Swaps in an antibody Fv against a STAS/SEC14 domain protein

An arginine on a helix of the target, a STAS/SEC14 domain-containing protein from Cytophagales, meets both chains of this antibody Fv: VH rests a phenylalanine against it, and VL offers it backbone hydrogen bonds. All structures and binding changes here are computed, and none has been checked by measurement.

Target sequence: MPHTLINSFGKPYLITEWDEANQWLYNRWMGLLSTENVIQGAVEGLNLMQQTGATAILNDNREVTGSWNQANEYLAQEWMPRAVALGLRRFAHVLAPGIFAQMSAEQLHVHVGSQFEMQLFNDLDTARQWLQAARLATSA

Starting design: VH: QVQLVQSGAEVKKPGASVKVSCKAFGYKFTAYFIHWVRQAPGQGLEWVGWIVPKNGNTRYAQKFQGRVTMTRDTSISTAYMELSRLRSDDTAVYYCARGSDELFDGFASWGQGTMVTVSS VL: DIQMTQSPSSVSASVGDRVTIACQASQYIYNFLNWYQQRPGKAPQLLIYKASTLESGVPSRFSGSGSGTDFTLTINSLQPEDFATYYCQQDLSTVPTFGGGTKLEIK

Backbone model:
């Protein structure tokens, strides 16, 4: 069942759900994201990981505008250790069209290092294919 | 109904180790973090660490790194905290606690506590 | 680590009084603040989470407010069972931390 987070202007900024068929969390972010929006959305993602046992995230930023780089410190210092502890192995990030959102994702990617596998994609279908192929490859 | 039942009181000498157990009832043990929190007599609450029972992953407060080990046995829905090289200032009640149904909604369920006394 | 400072450390009050307990975080924690009640000889019990949401079964005389760094717990019309120690706790960080506690004593 999808969870929708709404900003202080009454507009949705995250729709997140468990894709049981594909065994990943699907995050669809939209609009200009405050640091608080990113933190609250990351927290909701951790809740779903705990509940579902998800080890993969499909993070869709195609509708995101502007920078969210100011949230990367929280994501690196607080979100990543929890996500890894819950078993995160793969994070597919579908890039927003704007340069500032893309730079935010590149900085997140730098922070990940070797903690889990993160890849950046220009389109959703390629990201889905990567997660599906990686799932089959890890049958051990 | 969610219930956490801990092992009984322990008296130890300095330098020894103690292992406290926490048996969970009334919920899916592997679905929730287990936290350990201690309280010295007349003092406040101090977080020791957490364990993810599904996979055994842990995080410890810096103060306890190297002296604490948290484990679990999912077949009997039980979490454990072992504290080594005990000192007199480790004398405290040790609690296990389960997070709420959602993360970041606090510790909704607590064990009854285990008194650990360290004295020469 | 994020330090949590509670004030006062103790307070004496009478049944029926309104009591306010303060909690301050050393850095911005948004609304990731929980309150616990601990009666003598008992484990703590969750009262409030996310700064202002009452846990199931908690009487409506309890309320929480604040965001950012400054938070309060308010007890309206104090009852005999409310004499206990109260702790705030942040969980924004992977290392949750507690305030030093506020002991509420009967006058």
């Amino acid at each position: 069942m999808p969870h929708t987070l709404i900003n202080s202007f009454g507009k949705p900024y995250l729709i997140t759900e468990w894709d049981e068929a594909n065994q990943w969390l699907y995050n669809r972010w939209m609009g200009l994201l405050s640091t608080e929006n990113v933190i609250q959305g990351a927290v909701e993602g951790l809740n779903l990981m705990q509940q579902t046992g998800a080890t993969a995230i499909l993070n869709d930023n195609r509708e995101v505008t502007g920078s969210w780089n100011q949230a990367n410190e929280y994501l690196a210092q607080e979100w990543m250790p929890r996500a890894v502890a819950l078993g995160l192995r793969r994070f597919a990030h579908v890039l927003a069209p704007g340069i500032f959102a893309q730079m935010s994702a590149e900085q997140l990617h730098v922070h990940v290092g070797s903690q889990f596998e993160m890849q950046l994609f220009n389109d959703l279908d390629t990201a889905r294919q990567w997660l599906q192929a990686a799932r089959l490859a890890t049958s051990a | 109904q969610v219930q956490l039942v801990q092992s009984g009181a322990e008296v130890k000498k300095p330098g020894a180790s103690v292992k406290v157990s926490c048996k969970a009832f009334g919920y899916k043990f592997t679905a929730y973090f287990i936290h350990w929190v201690r309280q010295a007599p007349g003092q406040g609450l101090e977080w020791v660490g957490w364990i993810v029972p599904k996979n055994g992953n842990t995080r410890y407060a810096q103060k306890f790194q190297g002296r604490v080990t948290m484990t679990r046995d999912t077949s009997i829905s039980t979490a454990y905290m072992e504290l080594s090289r005990l000192r007199s200032d480790d004398t405290a009640v040790y609690y296990c606690a389960r997070g709420s149904d959602e993360l970041f909604d606090g510790f909704a369920s607590w064990g009854q506590g285990t008194m650990v006394t360290v004295s020469s | 680590d994020i330090q949590m400072t509670q004030s006062p450390s103790s307070v004496s009050a009478s049944v029926g009084d309104r009591v306010t307990i303060a909690c301050q975080a050393s850095q911005y924690i948004y609304n990731f603040l929980n309150w616990y009640q601990q009666r003598p000889g008992k484990a703590p019990q969750l009262l409030i989470y996310k700064a202002s949401t009452l846990e199931s079964g908690v009487p409506s005389r309890f309320s929480g407010s604040g965001s950012g760094t400054d938070f309060t717990l308010t007890i309206n019309s104090l009852q005999p069972e409310d004499f206990a120690t109260y702790y705030c706790q942040q969980d924004l960080s992977t290392v949750p931390t507690f305030g030093g506690g506020t002991k509420l004593e009967i006058k």

Numbering runs sequentially along each chain, not by an antibody scheme. Binder residues carry the label VH or VL, and unlabelled residues belong to the target. The arginine is R82, in a mostly helical site. The starting design is the first lead, and each step is made from and compared with the current lead.

Step 1 is VH N57W in CDR-H2, where the asparagine lies against A85 and hydrogen-bonds to its backbone. The swap is predicted to spare affinity, and the lead stays. Tryptophan gives up those contacts and leans on V84, so new packing may offset the lost bond.

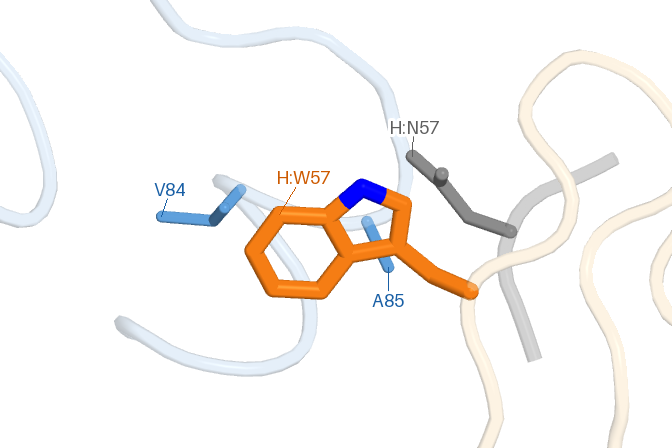
VH N57W beside target V84 and A85, with the old side chain gray, the new one orange and target residues blue. Each close-up shows one of several predicted models, with close polar atoms joined by dashes; the description keeps to bonds found in a majority of the models.

Step 2 is VL T94D in CDR-L3. The threonine touches E78 and R82 and hydrogen-bonds to E78 through both backbone and side chain. Set against the current lead, the variant is a weaker binder in the model and is dropped. Aspartate keeps the backbone bond and contacts P81 and R82, but it replaces a hydroxyl donor with a negative charge near E78, a likely mismatch.

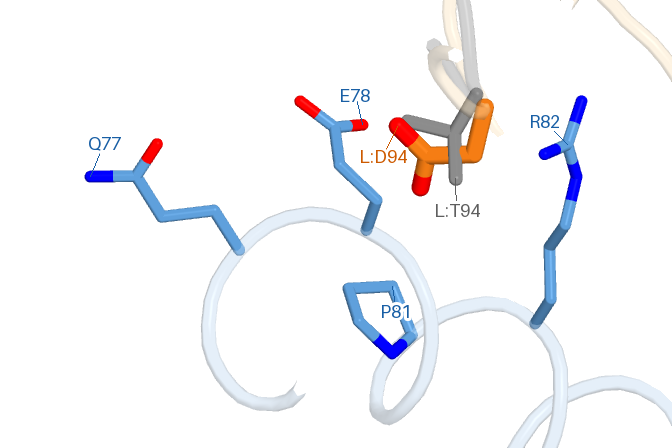
VL T94D with target Q77, E78, P81 and R82.

Step 3 is VL S93Q. The serine hydrogen-bonds to E78, and its backbone to R82. Relative to the current lead, the swap makes the Fv a better predicted binder and is carried forward. Glutamine retains the backbone bond and lies against E78 instead of bonding to it, while VL T94 trades its packing on E78 for a bond to that residue's backbone. The longer side chain may seat the loop better.

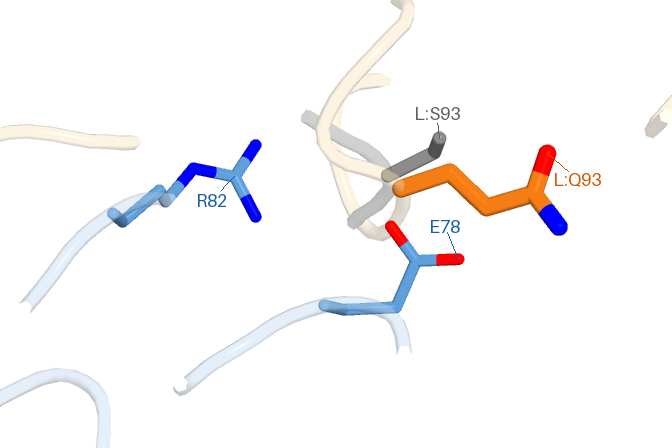
VL S93Q with target E78 and R82.

Step 4 is VH F33H/VL N31Y. The phenylalanine, in CDR-H1, rests on L86, and the asparagine, in CDR-L1, hydrogen-bonds to Q40. With both swaps, binding would be expected to suffer, so neither is kept. Histidine still reaches L86, and tyrosine both bonds to and covers Q40, which VL F32 no longer contacts. A more polar ring may suit L86 poorly, but the loss cannot be assigned to either swap.

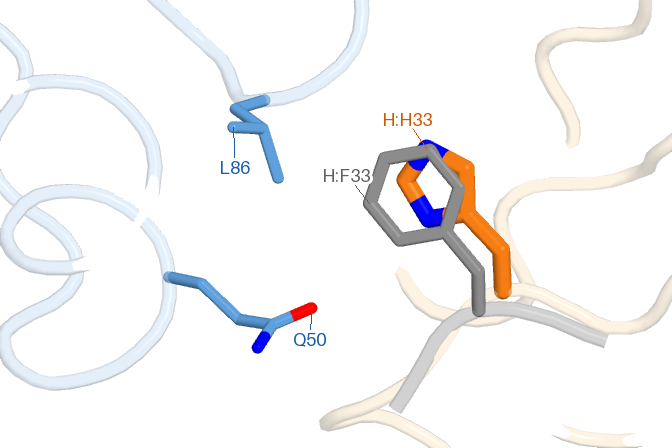
VH F33H with target Q50 and L86.

Step 5 is VL L92F. The leucine sits against Y74, with backbone hydrogen bonds to Y74 and R82. Predicted affinity stays about level, and the lead is unchanged. Phenylalanine preserves these contacts and also reaches I39, so this hydrophobic patch appears to have room for a ring, without a clear reward here.

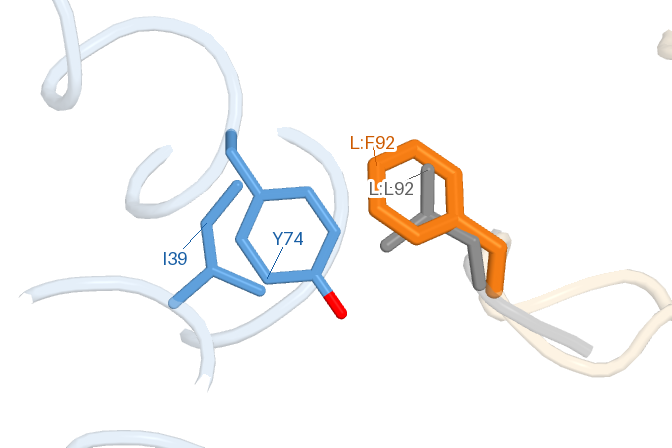
VL L92F with target I39 and Y74.

Step 6 is VH A31L, at a CDR-H1 alanine that only grazes Q50. After the swap, computed affinity holds, and the lead keeps alanine. Leucine makes equally little contact, probably because the position lies at the rim of the interface.

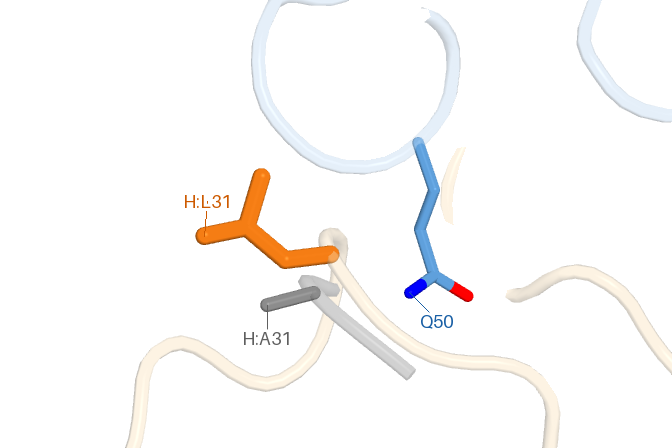
VH A31L with target Q50.

Step 7 is VL T94D again, now beside VL Q93. The threonine has hydrogen bonds to the side chain and backbone of E78 and rests on R82. The swap compromises predicted affinity and is set aside. Aspartate forms a salt bridge with R82, but only its backbone still bonds to E78, and VL D91 loses its backbone bond to R82. The new ion pair apparently does not repay the lost hydrogen bonds.

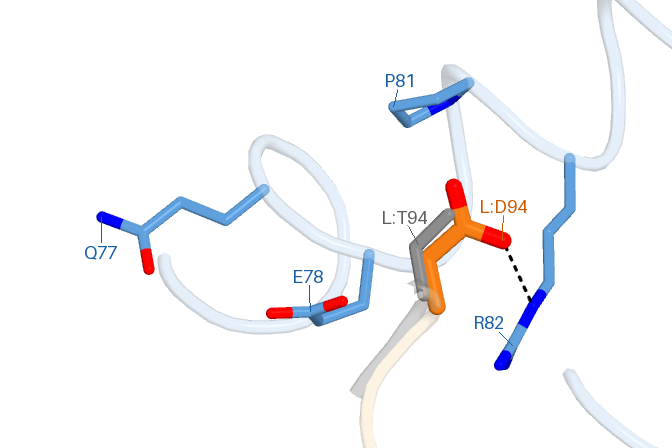
VL T94D with target Q77, E78, P81 and R82.

Step 8 is VH R59K, at a CDR-H2 arginine that just brushes P81. The variant is modelled as roughly equivalent to the current lead, which stays. Lysine makes no lasting target contact, but it preserves the charge, and there seems to be little contact to lose.

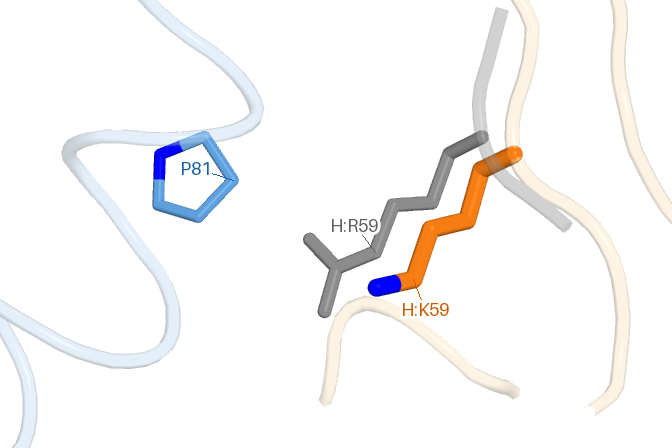
VH R59K with target P81.

Step 9 is VL N31S, replacing the asparagine that hydrogen-bonds to Q40. Relative to the current lead, it leaves the Fv a comparable predicted binder and is not adopted. Serine has no steady partner on the target, and VL T94 stops packing against R82. The Q40 bond may be worth little, as is common where water can take its place.

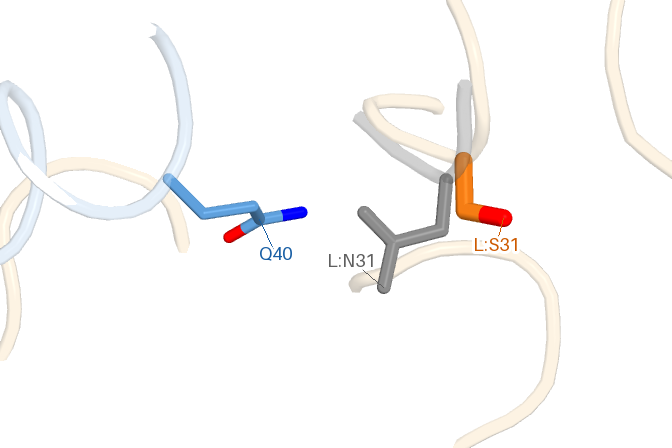
VL N31S with target Q40.

Step 10 is VL L92R, at the leucine that lies on Y74 and bonds through its backbone to Y74 and R82. If it were made, binding is predicted to be severely compromised, so leucine stays. Arginine only skims Y74, E78 and R82, and the backbone bonds disappear. Packing of VL F32 on Q40 and VL T94 on R82 goes too. A positive charge probably fits badly between a hydrophobic patch and the target's own arginine.

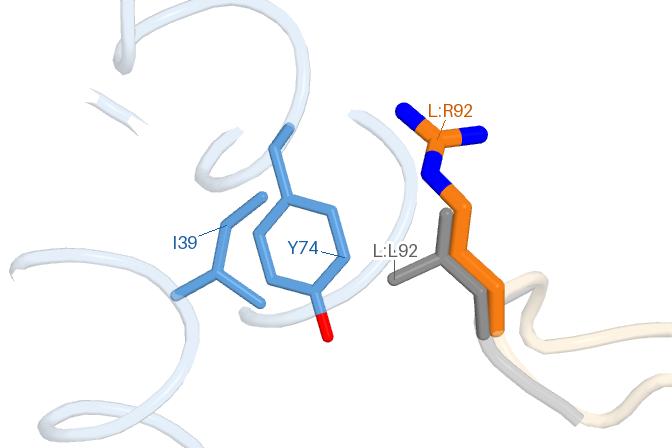
VL L92R with target I39 and Y74.

Step 11 is VH Y32Q, at a CDR-H1 tyrosine in marginal contact with Q50. Computed affinity rises, and the variant becomes the current lead. Glutamine is just as marginal, while VH W50 gains packing against R82 and VL T94 loses it. These contacts do not clearly explain the gain.

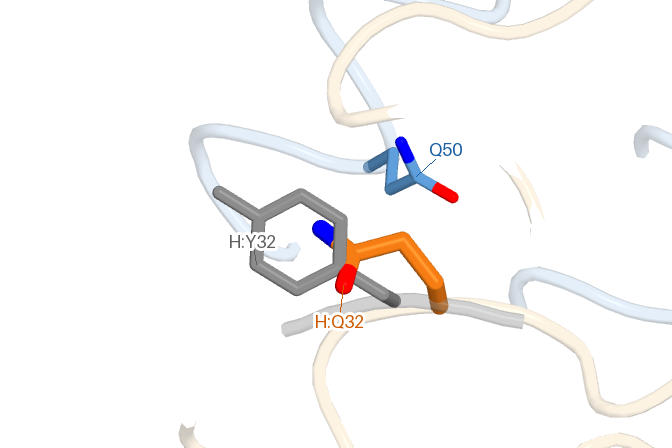
VH Y32Q with target Q50.

Step 12 is VL T94E, where the threonine's backbone and hydroxyl bond to E78. As a result of the swap, predicted affinity decreases, and threonine is retained. Glutamate keeps the backbone bond and touches P81 and R82, but it puts like charge near E78, and VH W50 comes off R82. As with aspartate, the likely cost is the missing hydroxyl bond.

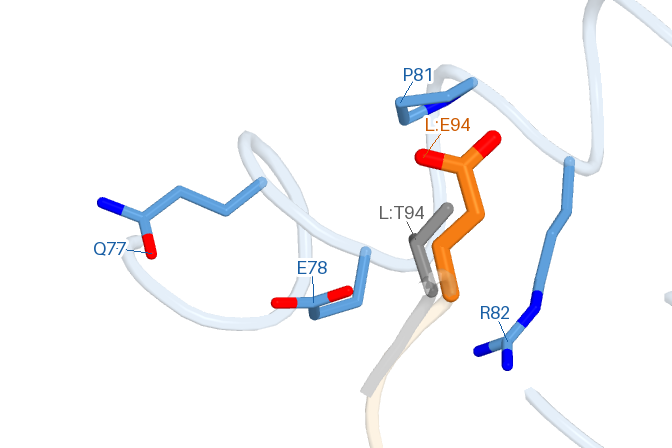
VL T94E with target Q77, E78, P81 and R82.

Step 13 is VL F32N in CDR-L1, where the ring spans I39, Q40 and V43. The swap largely spares modelled affinity, and the lead stands. Asparagine hardly reaches Q40 and V43, but the VH S100 backbone gains a bond to Q50 and VH L103 settles against R82. These CDR-H3 contacts may compensate for the ring.

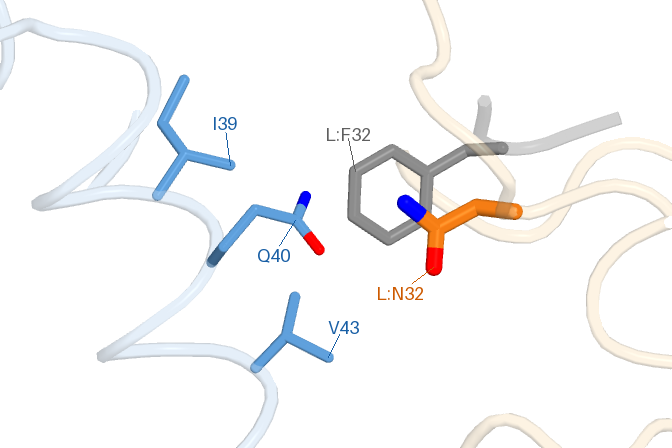
VL F32N with target I39, Q40 and V43.

Step 14 is VL D91L/L92F. In the current lead, the aspartate's backbone bonds to R82, while the leucine lies on Y74 and makes a backbone bond to it. The variant is predicted to be a stronger binder and takes over as the current lead. VL L91 keeps its backbone bond, and VL F92 adds contact with I39 and a backbone bond to R82, while VL F32 withdraws from I39 and Q40. Since VL L92F alone is neutral in step 5, the gain may involve VL D91L or the pairing, but that earlier lead differs and neither swap can take sole credit.

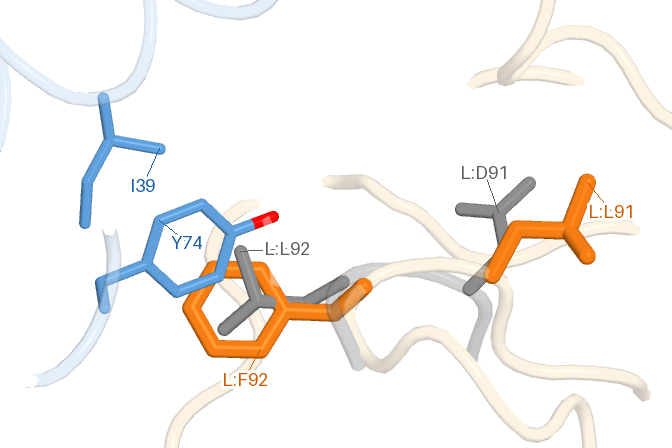
VL D91L/L92F with target I39 and Y74.

Step 15 is VH E102P in CDR-H3. The glutamate touches and hydrogen-bonds to N47 and sits near the like charge of E44. With proline there, binding would be expected to weaken, and the swap is rejected. Proline still touches N47 but cannot bond to it. VH D101 exchanges its backbone bond to Q50 for a hydrogen bond to Q51, and VH F33 loses contact with A85. The lost bonds and a constrained backbone plausibly outweigh any relief of charge repulsion.

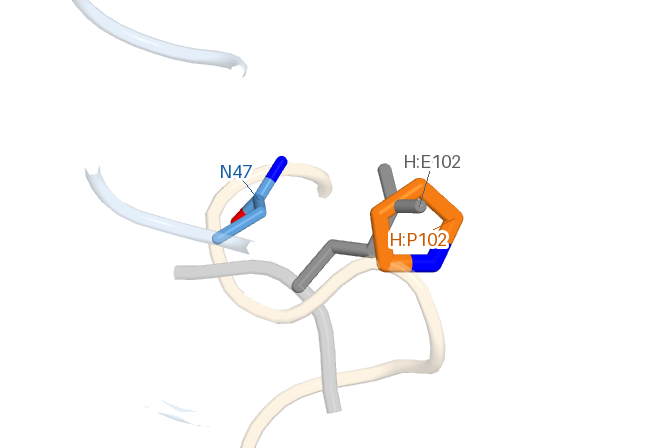
VH E102P with target N47.

Step 16 is VL F32R, at a ring that now rests only on V43. Predicted affinity falls sharply, and the lead stays. Arginine makes only glancing contact with Q40 and V43. VL F92 loses its backbone bond to Y74, VH F33 comes off A85 and VH R59 off P81. Because asparagine is tolerated here in an earlier lead, the likelier cause is the long, charged side chain rather than the absent ring.

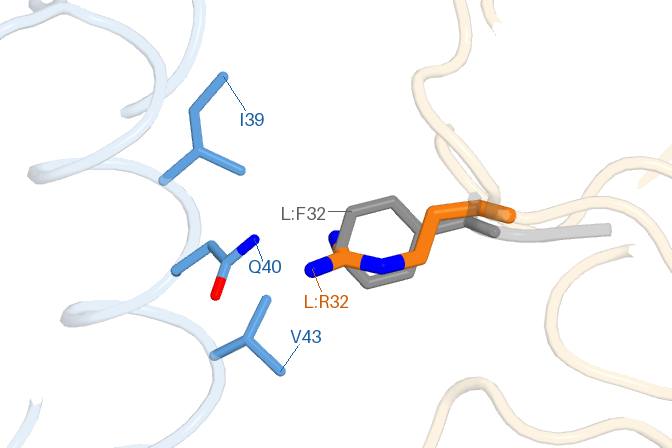
VL F32R with target I39, Q40 and V43.

The best design overall is the lead from step 14, carrying VH Y32Q and VL D91L/L92F/S93Q. It is predicted to bind far better than the start, and its interface is modelled with confidence.

Final design: VH: QVQLVQSGAEVKKPGASVKVSCKAFGYKFTAQFIHWVRQAPGQGLEWVGWIVPKNGNTRYAQKFQGRVTMTRDTSISTAYMELSRLRSDDTAVYYCARGSDELFDGFASWGQGTMVTVSS VL: DIQMTQSPSSVSASVGDRVTIACQASQYIYNFLNWYQQRPGKAPQLLIYKASTLESGVPSRFSGSGSGTDFTLTINSLQPEDFATYYCQQLFQTVPTFGGGTKLEIK

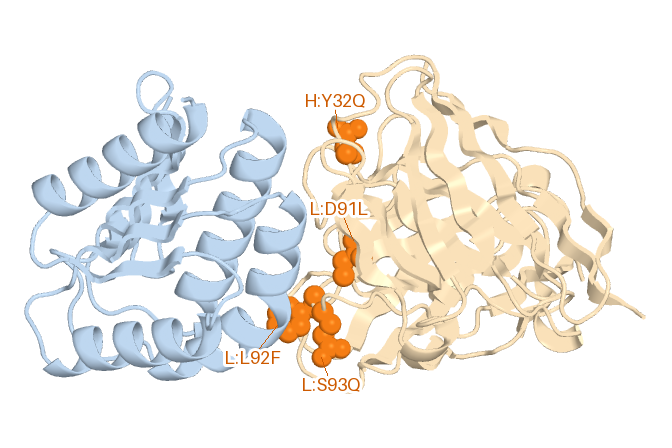
The whole final complex, with the target pale blue, the binder pale orange and side chains that differ from the start as orange spheres.

For this target, the predictions favor a CDR-L3 whose backbone hydrogen-bonds to Y74, E78 and R82. The preferred side chains are leucine and phenylalanine together at VL 91 and 92, glutamine at VL 93 to lie against E78, and threonine at VL 94 to donate a bond to it. They also favor glutamine at VH 32, for unclear reasons, and a VH 102 that can bond to N47.

The rest of the modelled interface is largely hydrophobic, with VH F33, W50 and V52 over A85 and L86, VH L103 and F104 around L46, and VL Y30 on E36 and I39, though none of these is varied alone. VH 31, 57 and 59 each tolerate the swap tried, as VL 31 tolerates serine and VL 32 asparagine. The predictions argue against acidic residues at VL 94, proline at VH 102, the VH F33H/VL N31Y pair and, most strongly, arginine at VL 32 or VL 92, facing the hydrophobic surface of I39, V43 and Y74.